Tuning a nanobody against YuzD

The target was YuzD, a putative disulfide oxidoreductase from Bacillales: MIVIKVYGAEKKCPSCVNLPSSRETAEWLEAAIQRKYPEDTPEVEHIDIEDRSSGKDPVAEKVRQEEYFYPLVTVNGTVVAEGNPRLKVIYKEIDKTKEYRSDTTAK

The starting nanobody, numbered sequentially along its chain, was: QVQLAESGGGLVQPGGSLRLSCSASGGRYNFQYEGWYRQAPGKQRELVASINLMFEETTNYADSVKGRFTISRDNVEKRVYLEMNNLKPEDTAVYYCNAINSRGEYWGQGTQVTVSS

This is the structural model for those sequences.
């Protein structure tokens, strides 16, 4: 199963009114992914880095530590976006991951 | 820290053209938003043009500049441009570049554009 995680802060700042929250980013991405991959659809999960439950995710800790800009997007743990997600780049990694899973020989 | 710098301002005749440039000091800043604002004496700062960099790039323009101004960026040089055509006296203002990333919002110090015969 392909899992896409979107990491970022849920809170909107007053000066950021024109920018989506990390949740809105994840919802937008989920809709785009559903349209692009209607069969064997990758799962999209939103991770709020300020939520206590995210403390178990080591990538969320790296984002909290400012190792990355957010929103940070991963495809099965591979970082594909840092700050401004690009659908083309995300789609490319999804397709690469699907090819790998269909090949019974490991790299 | 992130520092933005504008260039390309100056004095121009009505109907003339100018191209403003904005650059950020060294490194990666992963901006989510880049924009141009302007402020004329005695007026509030107003949006002129912006690029939302989330997902696919989308642009927005103030009604007063649509069809005359074009915002663009050079992804290699990490520069943002404002091409201003058919300039009018009411375009006279200090123009500021603006950018936002997950760490904050940043402003340049501004460049003067004066449209006068």
């Amino acid at each position: 199963m392909i899992v896409i995680k979107v990491y970022g802060a849920e809170k909107k700042c007053p000066s950021c009114v024109n920018l989506p929250s990390s949740r809105e980013t994840a919802e937008w991405l989920e809709a785009a992914i559903q349209r692009k991959y209607p069969e064997d659809t990758p799962e999209v999960e939103h991770i709020d880095i300020e939520d206590r439950s995210s403390g178990k995710d080591p990538v969320a800790e790296k984002v909290r530590q400012e190792e990355y800009f957010y929103p940070l997007v991963t495809v099965n743990g591979t970082v594909v976006a840092e700050g401004n997600p690009r659908l083309k780049v995300i789609y490319k990694e999804i397709d690469k991951t699907k090819e790998y899973r269909s090949d019974t020989t490991a790299k | 820290q992130v520092q933005l710098a504008e260039s390309g301002g100056g004095l121009v005749q009505p109907g003339g053209s100018l191209r403003l440039s904005c650059s950020a000091s060294g490194g990666r800043y992963n901006f989510q938003y880049e924009g141009w604002y302007r402020q004329a004496p005695g007026k509030q700062r107003e949006l002129v043009a912006s690029i939302n960099l989330m997902f696919e790039e989308t642009t927005n323009y103030a009604d007063s500049v649509k069809g005359r101004f074009t915002i663009s960026r050079d992804n290699v040089e990490k520069r943002v441009y404002l091409e201003m055509n058919n300039l009018k006296p009411e375009d006279t203002a200090v123009y500021y570049c603006n950018a936002i990333n997950s760490r904050g919002e940043y402003w340049g110090q501004g460049t003067q554009v004066t449209v006068s015969s």

All structures and changes in binding described here were computed, and none was checked by measurement.

As long as it included asparagine 30 to tyrosine and glutamate 56 to threonine, the binder was predicted to fall far short of the starting design. Its Asn30, in CDR1, had rested against the target's Phe69 and hydrogen bonded to the backbone of Glu82, while its Glu56, in CDR2, only grazed the target's Arg86. The mutant had no reliable docked position. Losing the amide's hydrogen bond was a plausible cause, though neither mutation was tested alone.

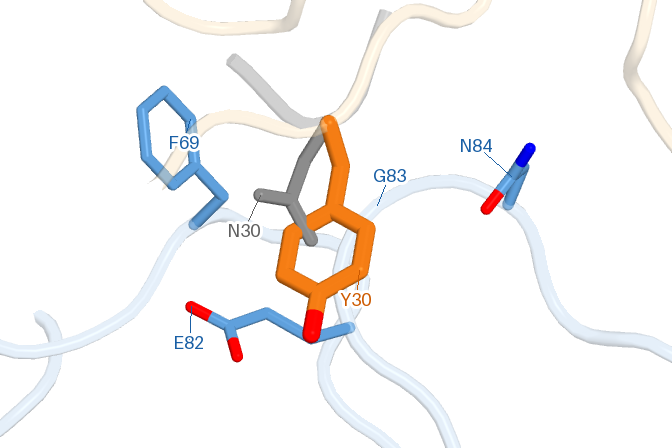
Asparagine 30 to tyrosine near the target's Phe69 and Glu82, with the old side chain gray, the new one orange and target residues blue. Throughout, dashed lines are the polar contacts of just the one model drawn; the text counts only contacts that most of the models share.

With asparagine 52 to threonine and glutamate 56 to tyrosine, both in CDR2, the binder was expected to bind about as before. Position 52 stayed at the fringe of the target's Leu19. The new tyrosine lay against the target's Leu87, but the binder's Leu53 lost its backbone hydrogen bond to the target's Arg86, so gain and loss may have cancelled.

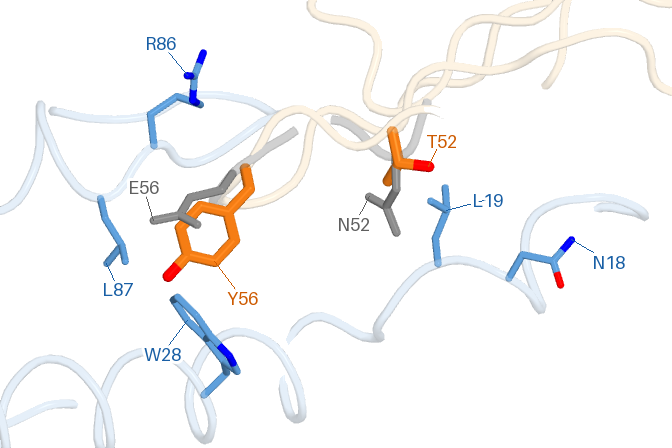
Asparagine 52 to threonine and glutamate 56 to tyrosine, with the target's Asn18, Leu19, Arg86 and Leu87.

In silico, the tyrosine 29 to arginine mutant's affinity declined relative to the running best, still the starting design. Both side chains at this CDR1 position merely brushed the target's Phe69, and the binder's Arg103 actually gained contacts with the target's Val63 and Tyr70. The contacts did not explain the decline.

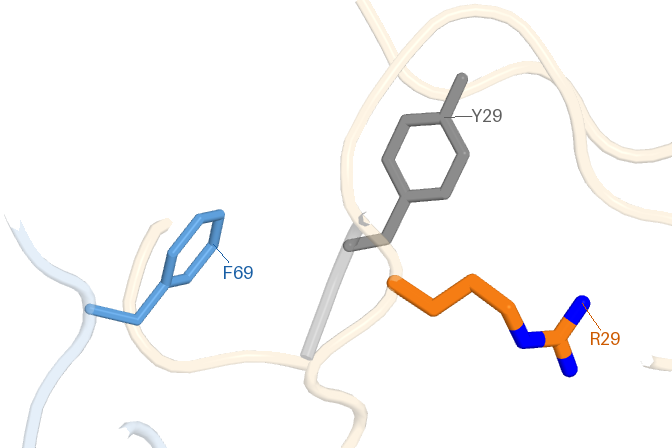
Tyrosine 29 to arginine beside the target's Phe69.

Carrying isoleucine 100 to leucine and arginine 103 to phenylalanine in CDR3, the binder was predicted to be weaker than the running best. Leucine still sat on the target's Leu19, and phenylalanine on its Glu66 and Phe69. Removing a positive charge beside Glu66 may have hurt, even though the binder's Arg28 gained a hydrogen bond to the target's Glu67 backbone.

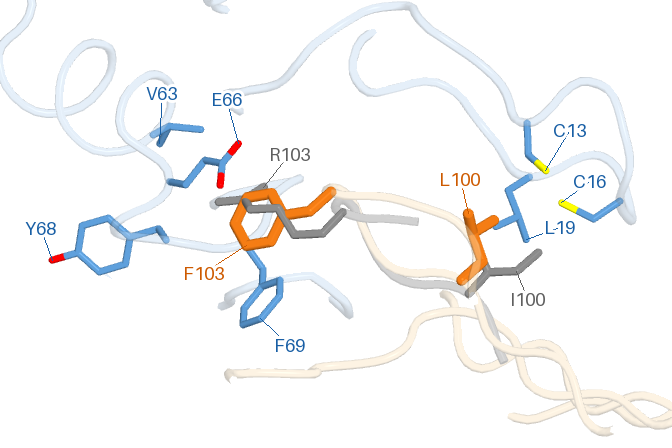
Isoleucine 100 to leucine and arginine 103 to phenylalanine, with the target's Leu19, Glu66 and Phe69.

With phenylalanine 55 to tryptophan included, the binder was predicted to outbind the running best. This CDR2 phenylalanine had leaned on the target's helical Thr25 and Trp28, and on Pro85. Tryptophan gave up Pro85 but reached Pro20 and Glu24, and kept the backbone hydrogen bond to Arg86. It also hydrogen bonded to Thr25, which a phenylalanine ring cannot do. These additions probably helped, and the mutant became the running best.

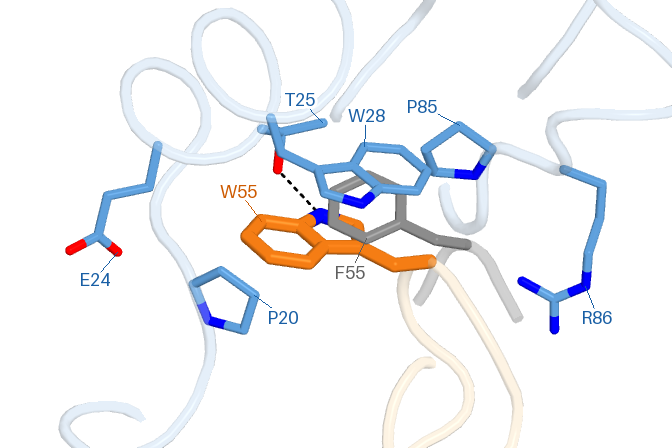
Phenylalanine 55 to tryptophan among the target's Pro20, Glu24, Thr25 and Trp28.

After arginine 28 to tyrosine and serine 102 to tyrosine, the binder was expected to bind much less readily. Its Arg28, in CDR1, had touched the target's Phe69 and formed a salt bridge with Glu82. Its Ser102, in CDR3, had nestled against the target's Tyr70 and hydrogen bonded to that residue's backbone. No dependable complex emerged, and either the lost charge or the bulk replacing serine could have been responsible.

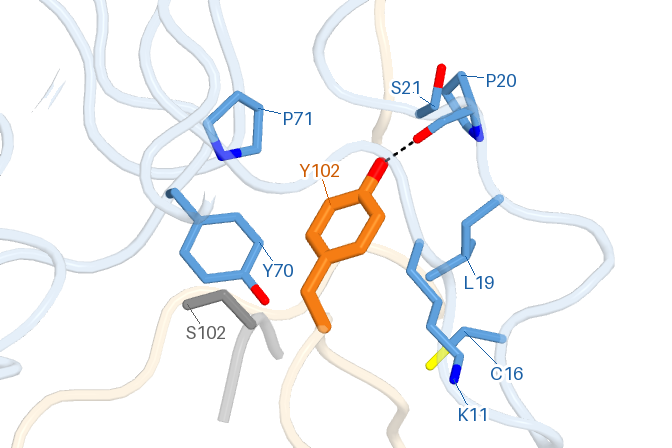
Serine 102 to tyrosine near the target's Tyr70 and Pro71.

The computed affinity of the tyrosine 29 to arginine, serine 102 to alanine mutant dropped far below the running best. Again the binder could not be placed reliably. Alanine is too small to crowd the target's Tyr70 but lacks serine's hydroxyl, which hinted that the hydrogen bond mattered. However, arginine at 29 had already done harm alone.

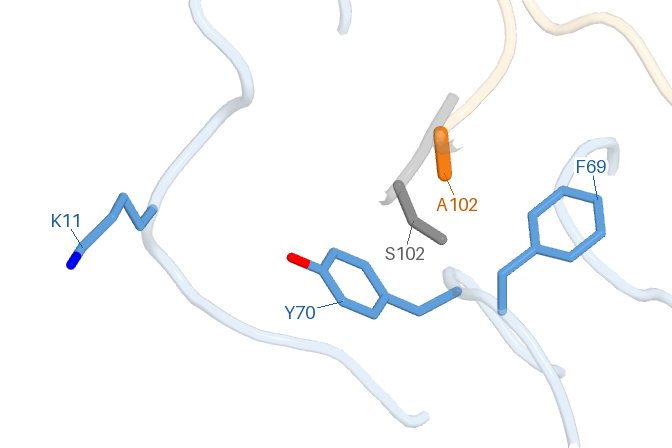
Serine 102 to alanine beside the target's Phe69 and Tyr70.

Carrying isoleucine 100 to phenylalanine, the binder was predicted to be about as strong as the running best. Isoleucine had touched the target's Cys16 and Leu19, and the larger ring also reached Lys11, Lys12 and Cys13. The binder's Gln32 and Tyr33 gained contacts too, but its Trp55 lost the target's Pro20 and Glu24 and the hydrogen bond to Thr25. One patch apparently gained at another's expense, and isoleucine stayed.

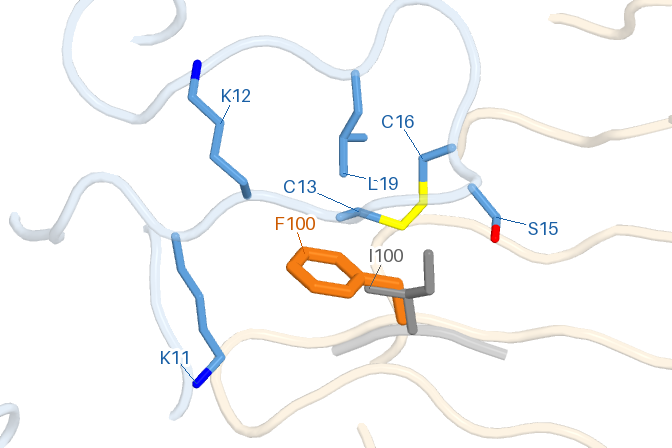
Isoleucine 100 to phenylalanine, with the target's Lys11, Lys12, Cys13, Cys16 and Leu19.

As long as leucine 53 to aspartate and serine 102 to phenylalanine were included, the binder was predicted to underperform the running best badly. Its Leu53, in CDR2, had bonded to the target's Arg86 through the backbone, which aspartate could in principle also do. Yet no credible binding position was found. Suspicion again fell on losing the serine hydroxyl, without clearing the aspartate.

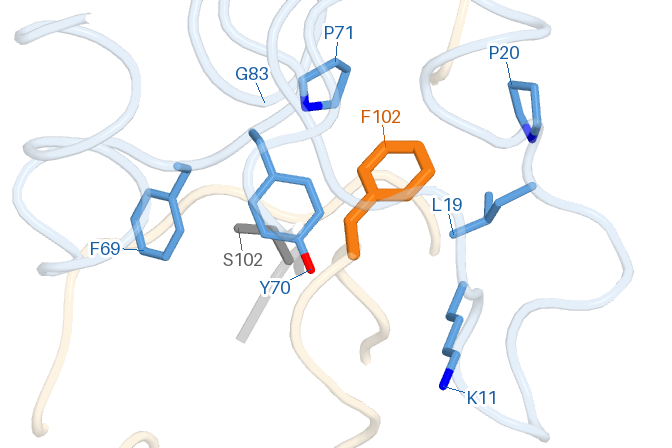
Serine 102 to phenylalanine near the target's Phe69, Tyr70 and Pro71.

Given asparagine 30 to tyrosine and glutamate 56 to glycine, the binder was expected to bind far less readily. Its placement on the target was again uncertain. Since position 56 had been peripheral and had tolerated tyrosine, the likelier culprit was the ring replacing a compact amide against the target's Glu82 backbone.

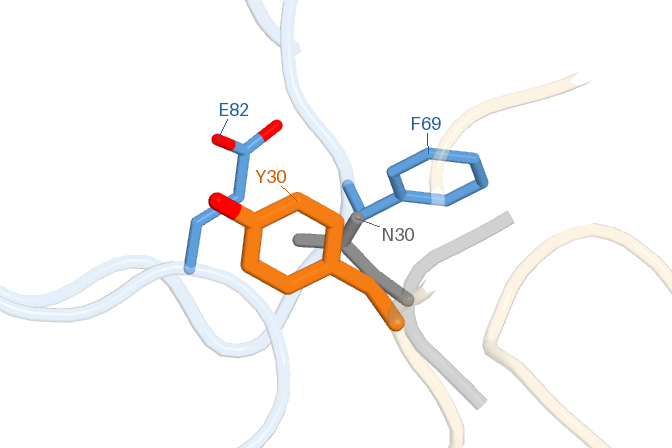
Asparagine 30 to tyrosine, with the target's Phe69 and Glu82.

In silico, the tyrosine 29 to proline mutant's affinity fell sharply relative to the running best. Its faint contact with the target's Phe69 was unchanged and offered no explanation. Proline restricts the backbone, so it may have disturbed a loop whose neighboring residues held the target's Glu82.

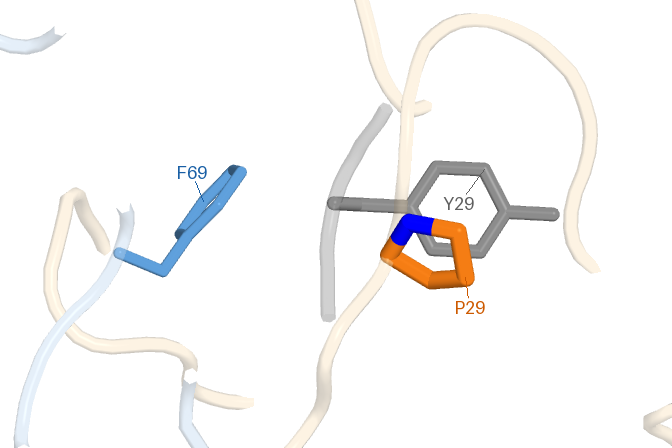
Tyrosine 29 to proline beside the target's Phe69.

Carrying tyrosine 29 to phenylalanine and isoleucine 100 to valine, the binder was predicted to be stronger than the running best. Position 29 remained aromatic and still only skimmed the target's Phe69. The smaller valine kept the target's Leu19 and exchanged Cys16 for Cys13, perhaps settling better against that loop. Neither mutation could be credited separately, and both were carried forward.

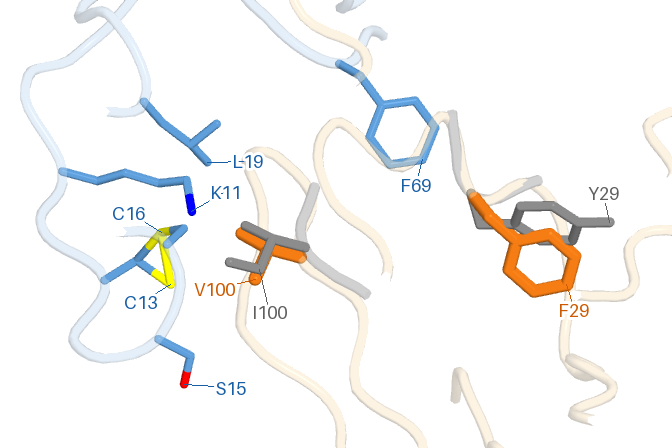
Tyrosine 29 to phenylalanine and isoleucine 100 to valine, with the target's Cys13, Cys16, Leu19 and Phe69.

With asparagine 52 to isoleucine and glutamate 56 to aspartate included, the binder was predicted to trail the running best. Isoleucine only grazed the target's Asn18 and Leu19, and aspartate, like glutamate, hardly reached Arg86. Despite some new packing elsewhere, the binder's Leu53 lost its bond to Arg86, and its Trp55 left the target's Pro20 and Glu24. CDR2 seemed to sit less favorably.

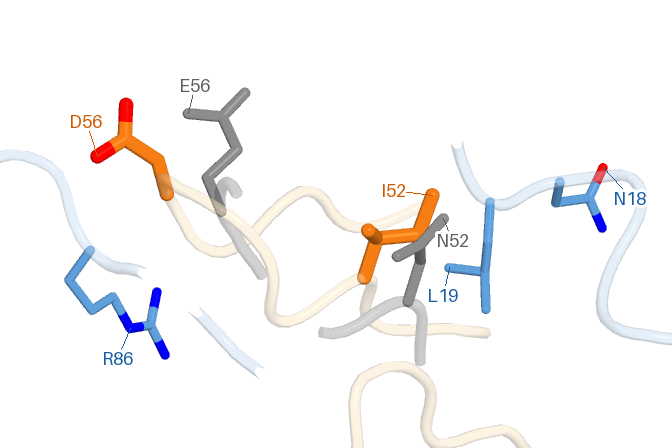
Asparagine 52 to isoleucine and glutamate 56 to aspartate, with the target's Asn18, Leu19 and Arg86.

After tryptophan 55 to leucine and glutamate 56 to aspartate, the binder was expected to bind less readily. Leucine kept the target's Thr25 and Trp28 and added Leu29 and Leu87, but lost Pro20, Glu24 and the hydrogen bond to Thr25. Its backbone bonded to the target's Pro85 and Leu87 instead of Arg86, while aspartate just brushed Leu87. This mixed exchange left the cause unclear.

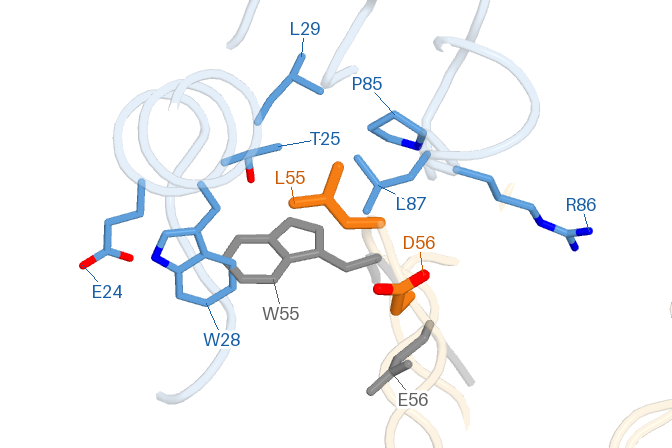
Tryptophan 55 to leucine and glutamate 56 to aspartate, with the target's Thr25, Trp28, Leu29 and Leu87.

The computed affinity of the asparagine 52 to isoleucine, tryptophan 55 to leucine mutant improved over the running best. Isoleucine now packed against the target's Asn18 and Leu19. Leucine nestled among the target's Thr25, Trp28, Leu29, Pro85 and Leu87, a largely nonpolar site suited to it, and made backbone bonds with the last two. The binder's Leu53 lost its bond to Arg86, but its Tyr33 and framework Leu47 engaged the target's Val17. Each mutation had fared poorly alongside aspartate 56, suggesting that the aspartate was costly or that these two needed each other. Both were kept.

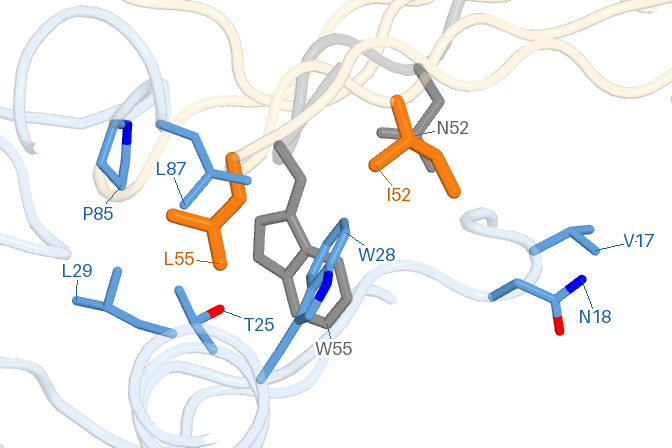
Asparagine 52 to isoleucine and tryptophan 55 to leucine, with the target's Asn18, Trp28, Leu29, Pro85 and Leu87.

Carrying phenylalanine 31 to leucine and glycine 104 to glutamate, the binder was predicted to be weaker than the running best. Position 31, in CDR1, kept its backbone bond to the target's Asn84, while position 104, in CDR3, lost its slight touch on Lys11. Despite gains elsewhere, the binder's Leu55 left the target's Pro85 and its Arg103 lost a hydrogen bond to the Glu66 backbone. Replacing a flexible glycine may have unsettled the neighboring arginine.

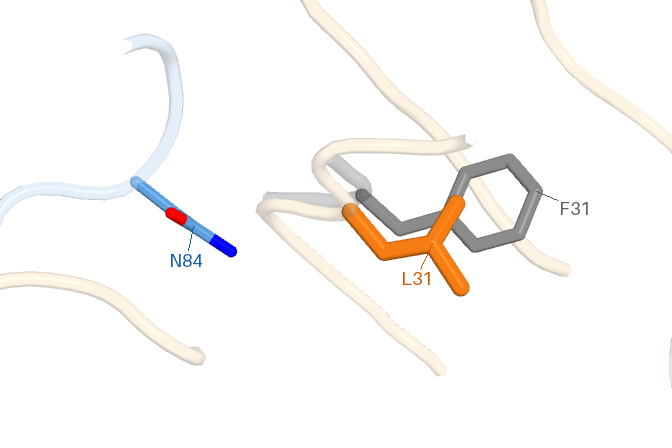
Phenylalanine 31 to leucine beside the target's Asn84.

As long as arginine 103 to serine was included, the binder was predicted to underperform the running best. Arginine had lain across the target's Glu66 and Phe69 and hydrogen bonded to the Glu66 backbone, whereas serine scarcely reached either. Together with the earlier phenylalanine, this suggested that the site favored both length and positive charge.

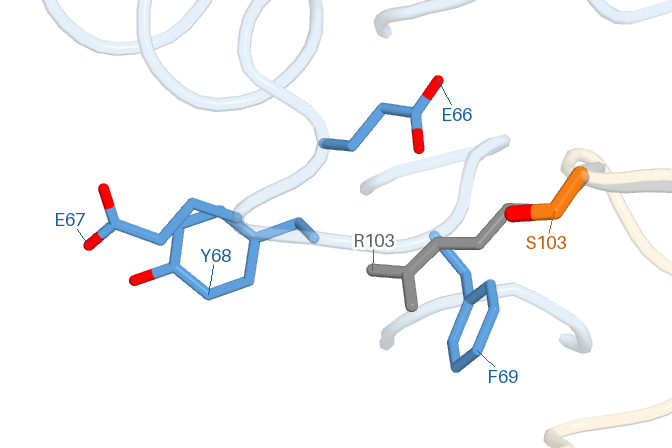
Arginine 103 to serine near the target's Glu66 and Phe69.

With asparagine 30 to isoleucine and phenylalanine 31 to alanine, the binder was expected to bind less readily. Isoleucine touched the target's Phe69, Glu82, Gly83 and Asn84 but could not replace the amide's hydrogen bond. Alanine kept the backbone bond to Asn84. The binder's Leu53 regained its bond to Arg86, but its Gln32 and Tyr33 lost contacts along the target's Cys16 to Leu19 stretch, and its Arg73 came near the like-charged Arg86. Broader packing apparently did not repay these costs.

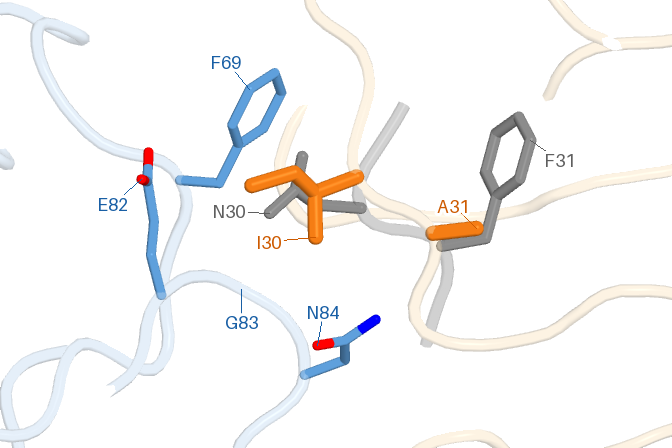
Asparagine 30 to isoleucine and phenylalanine 31 to alanine, with the target's Phe69, Glu82, Gly83 and Asn84.

In silico, the asparagine 101 to isoleucine mutant's affinity declined steeply relative to the running best. This CDR3 residue kept the target's Phe69 and added Gly83, but the whole binder shifted. Its Asn30 left Phe69 and swapped its side-chain bond to the target's Glu82 for a backbone one, its Phe29 moved onto both residues, and its Phe31 lost the bond to Asn84. The branched side chain probably could not fit without displacing CDR1.

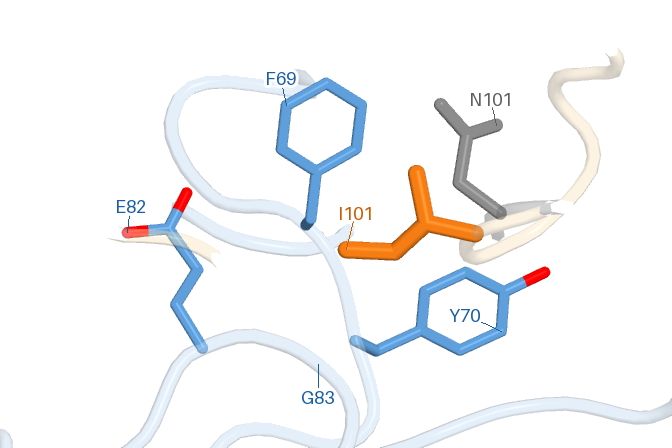
Asparagine 101 to isoleucine, with the target's Phe69, Tyr70, Glu82 and Gly83.

The best design overall carried Phe29, Ile52, Leu55 and Val100. It was predicted to bind far better than the start, with a confidently modelled interface, and its sequence was: QVQLAESGGGLVQPGGSLRLSCSASGGRFNFQYEGWYRQAPGKQRELVASIILMLEETTNYADSVKGRFTISRDNVEKRVYLEMNNLKPEDTAVYYCNAVNSRGEYWGQGTQVTVSS

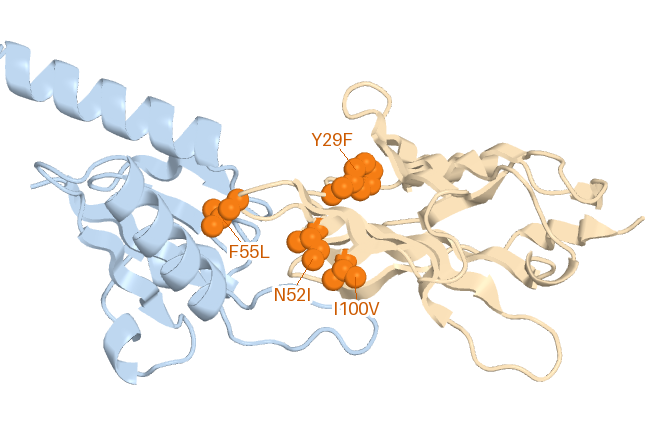
The final complex, with the target pale blue, the binder pale orange and side chains differing from the start shown as orange spheres.

The predictions favored a polar core on the binder. Arg28 paired with the target's Glu82, while Asn30, Gln32 and Ser102 bonded to target backbone at Glu82, Gly83 and Tyr70, and the backbone of Phe31 held Asn84. The binder's Asn101 rested on the target's Phe69, and its long, charged Arg103 reached Glu66.

Around that core, the predictions favored nonpolar side chains of modest size: Leu55 against the target's Trp28, Leu29 and Leu87, paired with Ile52 on Asn18 and Leu19, and Val100 against Cys13 and Cys16. The binder's Tyr33 and Met54 added packing on the target's Val17 and Pro20 respectively. Position 29 did best as an aromatic, despite its slight contact.

They disfavored arginine or proline at binder position 29, isoleucine at 101 and serine at 103. Replacing Asn30, Phe31 or Ser102, or shortening Glu56, also went with weaker predicted binding, though only in paired mutations. Added contacts often brought no predicted gain when existing hydrogen bonds were lost along the way.